Engineer: The target is a DUF4365 domain-containing protein from Herbidospora solisilvae: MLKDDGVHWRLSRDHYDALRDPHTYNRKILVVLLVPSRLGEWLEVSDEGMLLRRSAYWTCLEGGASTDTDSKTVVLPRERVFTVGQLLAILQRIGDGGAP

The starting design is a 65-residue minibinder: GEREAEALIVFDFEPDGRRRAKLLQQLVALLNPPRGSEEDEKEFRRRLREIARQAGVSVRFRSVS

Modelled complex:
Amino acid sequence: MLKDDGVHWRLSRDHYDALRDPHTYNRKILVVLLVPSRLGEWLEVSDEGMLLRRSAYWTCLEGGASTDTDSKTVVLPRERVFTVGQLLAILQRIGDGGAP
Amino acid sequence: GEREAEALIVFDFEPDGRRRAKLLQQLVALLNPPRGSEEDEKEFRRRLREIARQAGVSVRFRSVS
């Protein structure tokens, strides 16, 4: 799931087609929320001072290439942590007539 | 530590999304709980769905049949 380059997630073709459509009135992003396993509560979080934290990653699939397969694996880049700051930046870009 | 995807969330934004900006910020804040908080998973999922509904955001949980 989470790898060196980001979160890898498989979408059904129908869902991928809905998210990649660049012609919708509303602009779209995909967010994946990762949670720690309750059994896997963590020592690595203590190094960063984060305990029991969820983390969310985002990407925009608008304009993506079609697929002939029943599913499509997308990558949410490791750098795209979905924070309030990122939300505000996305909204600003949309308001300026750009992409998310 | 091991992490699993809990929810797939689709944010869709009107070109003029300023009306919902406060609700969207509240939704994003929910995804990043305060350190040390312990949260009932069913309560978290309910709160997330409710705030997402108010904000017009689609949420799908991975294990929901």
């Amino acid at each position: 799931m989470l790898k060196d380059d980001g979160v890898h997630w498989r979408l059904s073709r129908d869902h991928y087609d809905a998210l990649r459509d660049p012609h919708t009135y509303n602009r779209k992003i995909l967010v994946v929320l990762l949670v720690p396993s309750r059994l896997g509560e963590w020592l690595e979080v203590s190094d960063e001072g984060m305990l029991l934290r969820r983390s969310a990653y985002w990407t925009c699939l608008e304009g993506g290439a079609s697929t002939d397969t029943d599913s499509k694996t997308v990558v949410l880049p490791r750098e795209r942590v979905f924070t309030v700051g990122q939300l505000l930046a996305i909204l600003q870009r949309i308001g300026d007539g750009g992409a998310p | 530590g091991e992490r699993e995807a809990e929810a797939l969330i689709v944010f869709d934004f009107e070109p003029d999304g300023r009306r919902r900006a406060k609700l969207l910020q509240q939704l994003v804040a929910l995804l990043n709980p305060p350190r040390g908080s312990e949260e009932d998973e069913k309560e978290f999922r309910r709160r997330l769905r409710e705030i997402a509904r108010q904000a017009g955001v689609s949420v799908r949980f991975r294990s929901v049949s």

Where does it sit?

Analyst: Its first strand pairs with the target's backbone along R27 to V35. Its first helix lies against target F82 to L88, and a loop meets target R54. All structures and binding effects here come from computational prediction, with no laboratory measurement behind them.

Engineer: How does the first step, A5F with V28Y, affect the bound state?

Analyst: It is predicted to be greatly destabilised. Binder A5 originally touches target M1 and W9, and binder V28 nestles against target F82, T83, V84 and L87. The variant has no reliable placement, perhaps because one or both rings lack room.

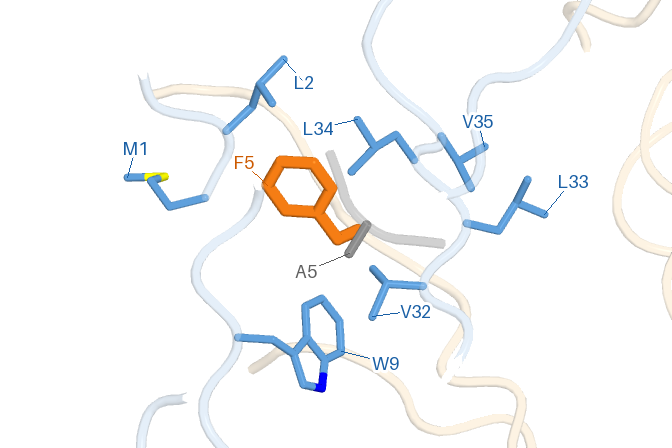
A5F beside target M1, W9 and L34, with the old side chain gray, the new one orange and target residues blue. The close-ups each come from a single predicted structure, whose polar contacts are dashed; a bond that most other predictions lack is treated as absent in the text.

Engineer: Does F13S with R35K hurt or help binding?

Analyst: It hurts badly in the prediction, leaving the pose uncertain. Binder R35 only grazes target R53, whereas binder F13 covers target I29, L87, I90, L91 and I94. A small polar serine on that greasy patch is the likelier culprit.

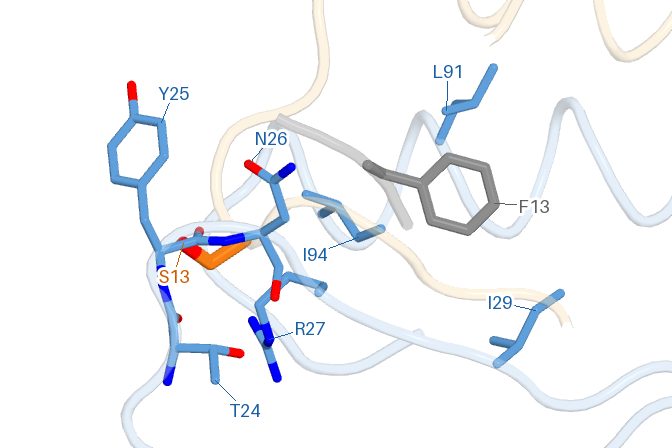
F13S laid onto the earlier pose, near target I29, L91 and I94.

Engineer: Where does the G1M, A5M, P15Y variant stand against the running best?

Analyst: Behind it in predicted binding. Binder G1 has no steady partner, while A5 meets target M1 and W9, and binder P15 rests on target Y25. Without a dependable new pose, the contacts cannot assign blame.

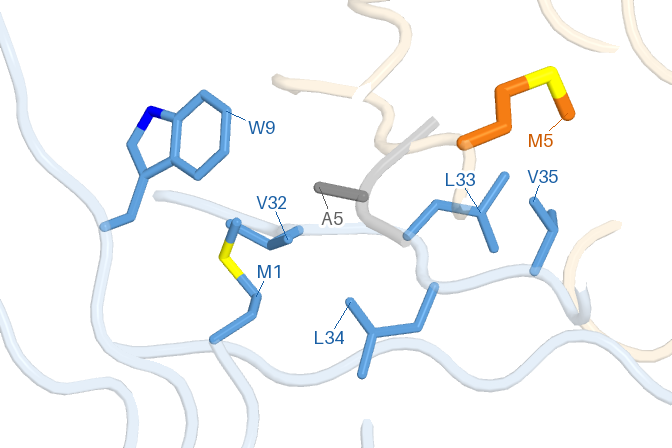
A5M laid onto the earlier pose, near target M1 and W9.

Engineer: Does F11L with D12S and V28H bind more tightly?

Analyst: No, it is modelled as much weaker, with no settled pose. Binder F11 lies on target I29, V31 and F82, and binder D12 on target N26. Binder V28 also meets target F82, so two swaps may disturb one hydrophobic cluster.

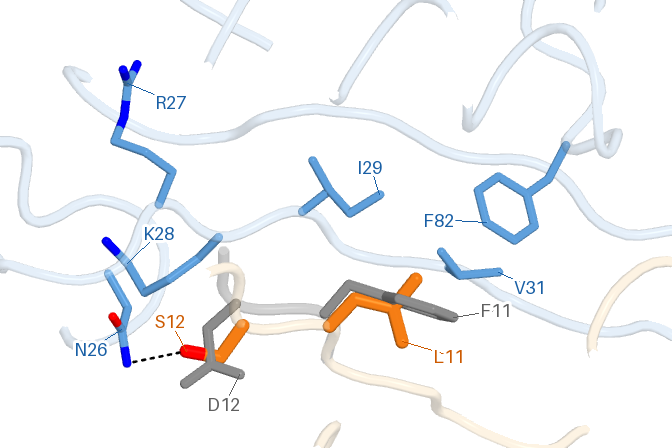
F11L and D12S with target N26, I29, V31 and F82.

Engineer: Which binds more tightly, P33W with R35F or the running best?

Analyst: The running best, by prediction. Binder P33 leans on target R54, and binder R35 brushes target R53. The variant cannot be placed reliably; losing proline's rigidity or adding two aromatics could unsettle this loop.

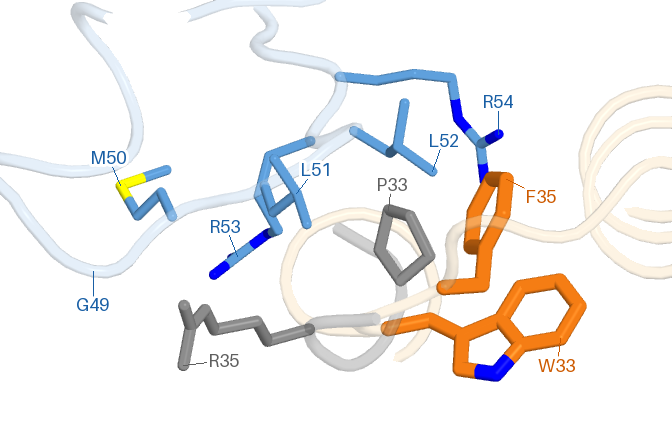
R35F and P33W laid onto the earlier pose, near target R53 and R54.

Engineer: What do A5L and L31W do to the bound state?

Analyst: They are computed to destabilise it severely, and no clear pose emerges. Binder L31 fits among target L33, A56 and F82, where tryptophan may be too large. Leucine could also crowd target M1 and W9.

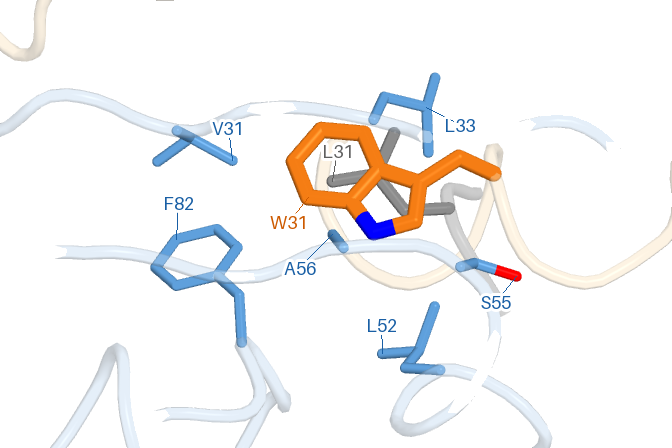
L31W among target L33, A56 and F82.

Engineer: Do R3V and A7Y hurt or help?

Analyst: They help predicted binding, making this the running best. Binder Y7 keeps its backbone hydrogen bond and packing with target L33 and now reaches V35. Binder V3 gives up arginine's contacts with target L34, W42 and S55, while binder E6 gains a hydrogen bond to target M1's backbone. The ring's wider coverage may contribute, though neither swap is isolated.

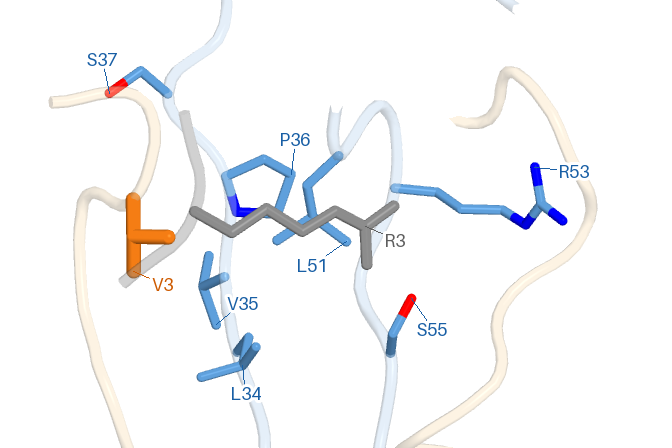
R3V near target L34, V35, S37 and S55.

Engineer: Where does adding F11Y and F44Y leave us?

Analyst: Far behind the running best in modelled binding, without a trustworthy pose. Binder F11 contacts target I29, V31 and F82, and binder F44 contacts target L33 and R54. Each swap adds a hydroxyl that may be costly to bury.

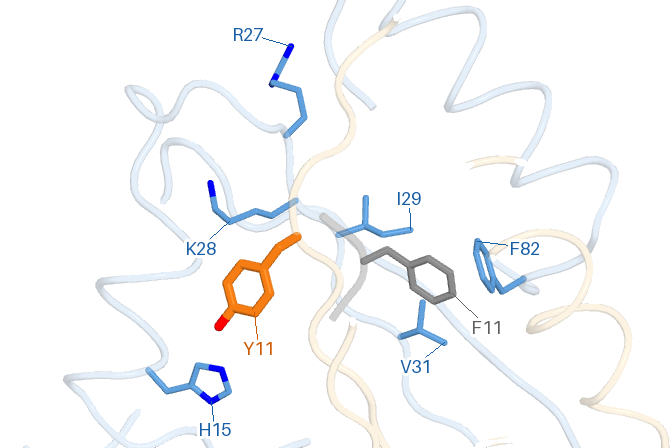
F11Y laid onto the earlier pose, near target I29, V31 and F82.

Engineer: Is binding tighter with E2Q, F11L and V28I?

Analyst: No, it is expected to be far weaker, and the placement is unresolved. Binder E2 holds target S37 through its backbone, which glutamine could also do. Suspicion therefore falls on reshaping binder F11 and V28 around target F82.

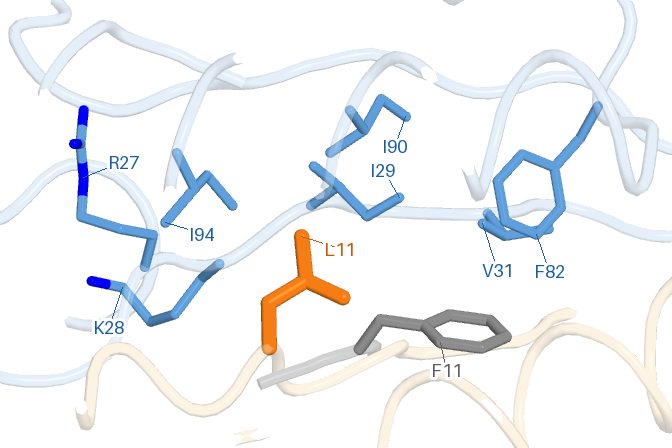
F11L laid onto the earlier pose, near target I29, V31 and F82.

Engineer: Between E2K with E38Y and the running best, which holds tighter?

Analyst: The running best is predicted to. Binder K2 retains the backbone bond to target S37, and binder Y38 finds target L39, where glutamate has no steady contact. These contacts don't explain the decline.

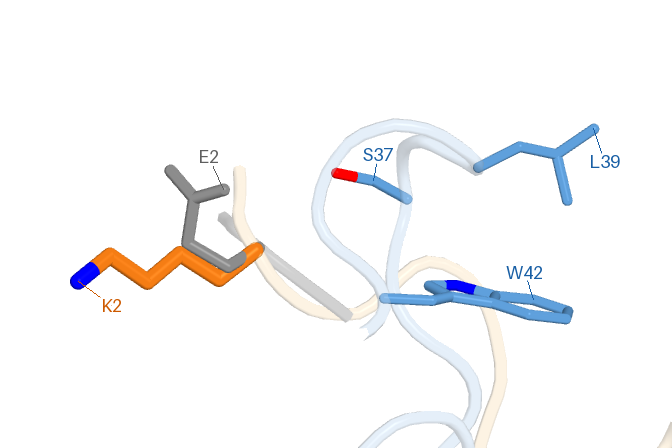
E2K beside target S37, L39 and W42.

Engineer: How would you characterise the effect of L24I with Q25E?

Analyst: The modelled complex is strongly destabilised, with no convincing pose. On the first helix, binder L24 touches target L87, and binder Q25 touches target V84 and L88. A charge may suit that nonpolar surface poorly, and isoleucine's branching may strain the helix.

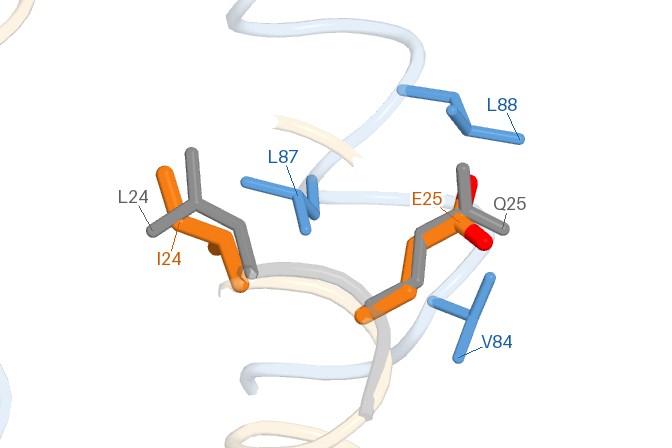
Q25E and L24I with target V84, L87 and L88.

Engineer: Is E4R with F13L a help or a hindrance?

Analyst: A predicted help, and both swaps carry forward. Binder R4 keeps the backbone bond to target V35 and adds packing there and on S37. Binder L13 still bonds to target R27 and touches I29, L91 and I94, but drops L87 and I90. Elsewhere, binder D12 gains a salt bridge with target K28 and binder R35 meets target M50, while binder F11 and L24 lose some packing. The gains may outweigh the reduced hydrophobic coverage.

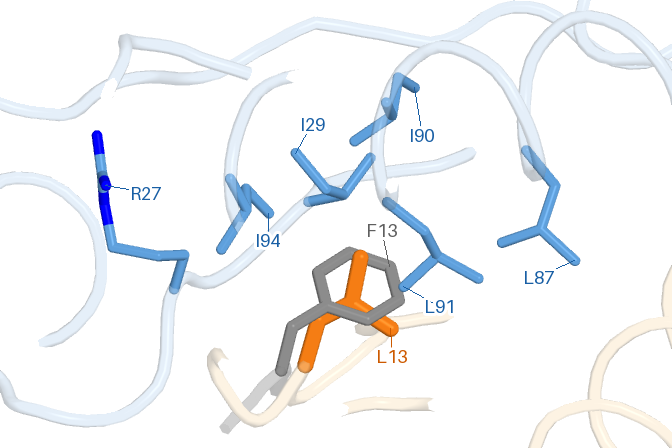
F13L among target I29, L87, I90, L91 and I94.

Engineer: Where does G1S with R62L stand?

Analyst: Far behind in computed binding, with its pose in doubt. Binder G1 merely skims target E41, whereas binder R62, on the second strand, lies against target W9. Arginine can interact favourably with an aromatic face, which leucine may fail to replace.

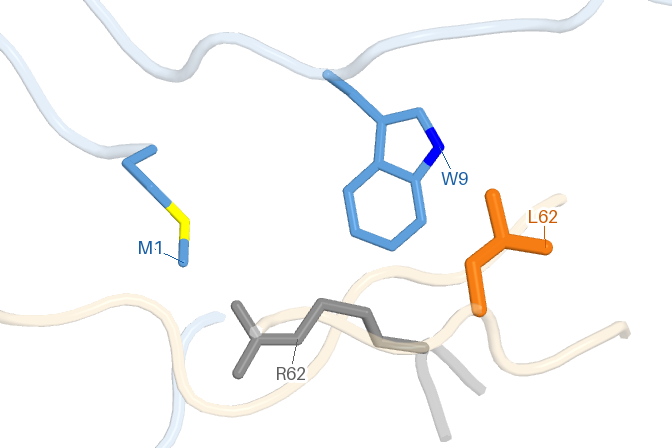
R62L laid onto the earlier pose, near target M1 and W9.

Engineer: Does G1S with E2P and A21R bind more tightly?

Analyst: Yes, in the prediction, and it becomes the running best. Binder P2 preserves the hydrogen bonding to target S37. Binder S1 and R21 only brush target S37 and L88 respectively, and binder R35 leaves target M50. Proline might stiffen the terminus, but the contacts offer no clear explanation. Since G1S is tolerated here, R62L looks the likelier problem in the previous step.

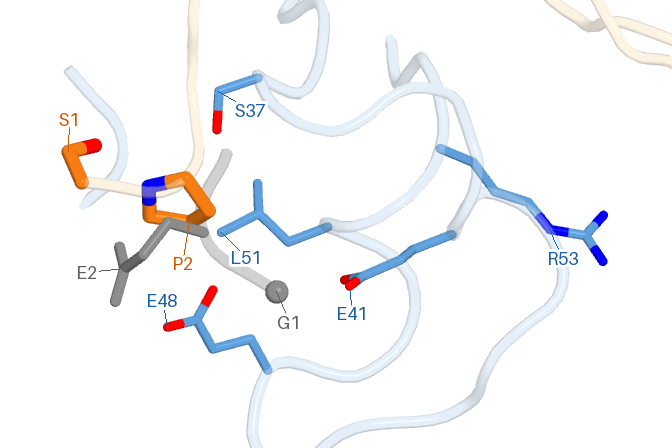
E2P and G1S near target S37 and E41.

Engineer: Compare A5V plus L8V with the running best: which binds more tightly?

Analyst: The running best, by a wide predicted margin. Binder V5 touches target M1, W9, V32 and L34 but lacks alanine's backbone bond to target V35. Binder V8 keeps target W9 and loses target L30. Extra packing seemingly cannot make up for these losses along the paired strand.

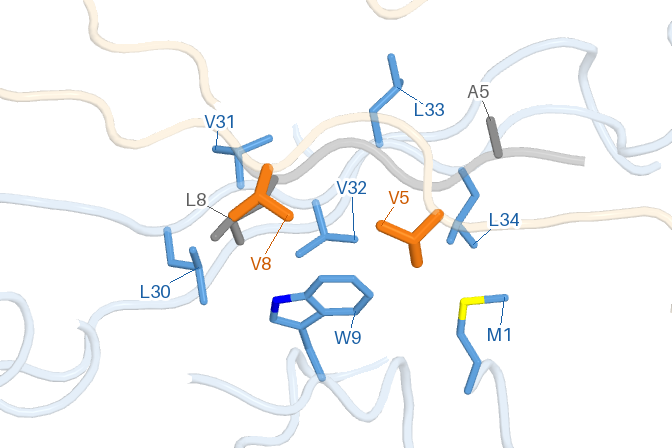
L8V and A5V with target M1, W9, L30 and L34.

Engineer: What is the impact of L24I, P33A and S37P on the bound state?

Analyst: A large computed destabilisation. Binder I24 gains firmer contact with target L87, binder A33 trades packing on target R54 for a backbone hydrogen bond, and binder P37 grazes target L39 and W42. The contacts don't account for the loss; moving a proline might distort the loop.

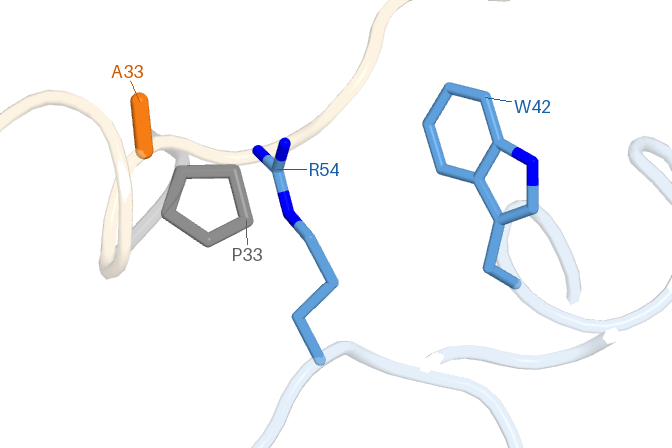
P33A near target W42 and R54.

Engineer: Does L31M with F44R help or hurt?

Analyst: It is predicted to hurt greatly. Binder M31 extends from target L33 to V31 and F82, but binder R44 loses the ring's packing on target L33 and R54. Binder A5 also loses its backbone bond to target V35. A charge beside the nonpolar target L33 is a plausible cause.

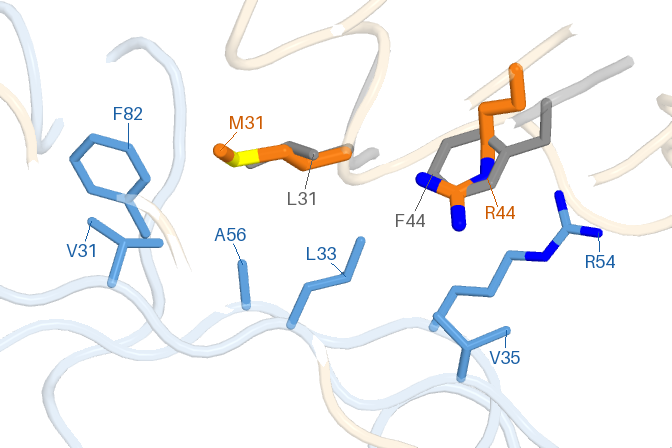
L31M and F44R with target V31, L33, R54 and F82.

Engineer: And where does F11Y with E14Y stand?

Analyst: Far behind the running best in expected binding. Binder Y11 abandons target V31 and F82 for K28 and loses the backbone bond to target I29. Binder residue 14 makes only glancing contact either way. The pose shifts, breaking the backbone pairing at binder P2 and A5. As with the earlier F11Y variant, the hydroxyl may be unwelcome in this hydrophobic spot.

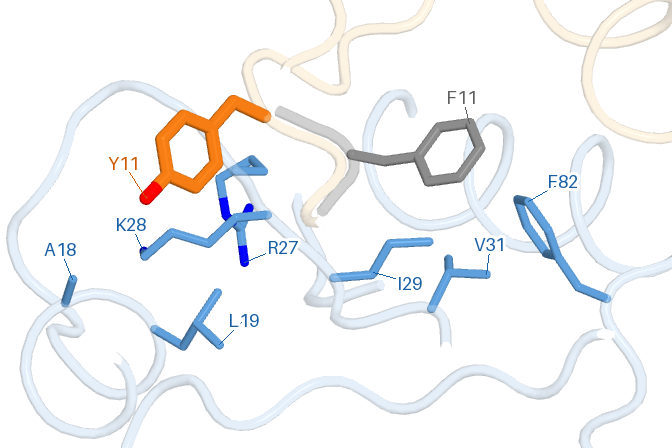
F11Y with target K28, I29, V31 and F82.

Engineer: Which design is best overall?

Analyst: The one carrying G1S, E2P, R3V, E4R, A7Y, F13L and A21R. It has a confidently modelled interface and is predicted to bind far better than the start: SPVRAEYLIVFDLEPDGRRRRKLLQQLVALLNPPRGSEEDEKEFRRRLREIARQAGVSVRFRSVS

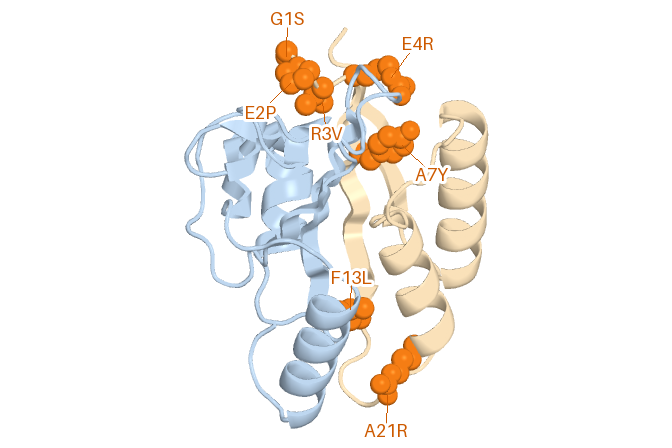
The final complex, with the target pale blue, the binder pale orange and the changed side chains as orange spheres.

Engineer: So what does this target want from a binder?

Analyst: The predictions favour a strand whose backbone pairs along target R27 to S37, supported by well-fitted hydrophobic side chains. That means a small alanine at binder position 5, tyrosine at 7 over target L33 and V35, phenylalanine at 11 against target V31 and F82, and leucine at 13 against target L91 and I94.

Around that strand, they favour keeping binder V28 by target F82, binder L31 and F44 on target L33, and binder L8 and R62 on target W9. Binder P33 rests on target R54, and acidic binder D12 and E39 pair with target K28 and R54.

Because the swaps come in groups, these individual preferences are inferences. The predictions suggest avoiding extra bulk at binder positions 5, 28 and 31, polar groups at 11, 13 and 44, and any added packing that costs backbone pairing.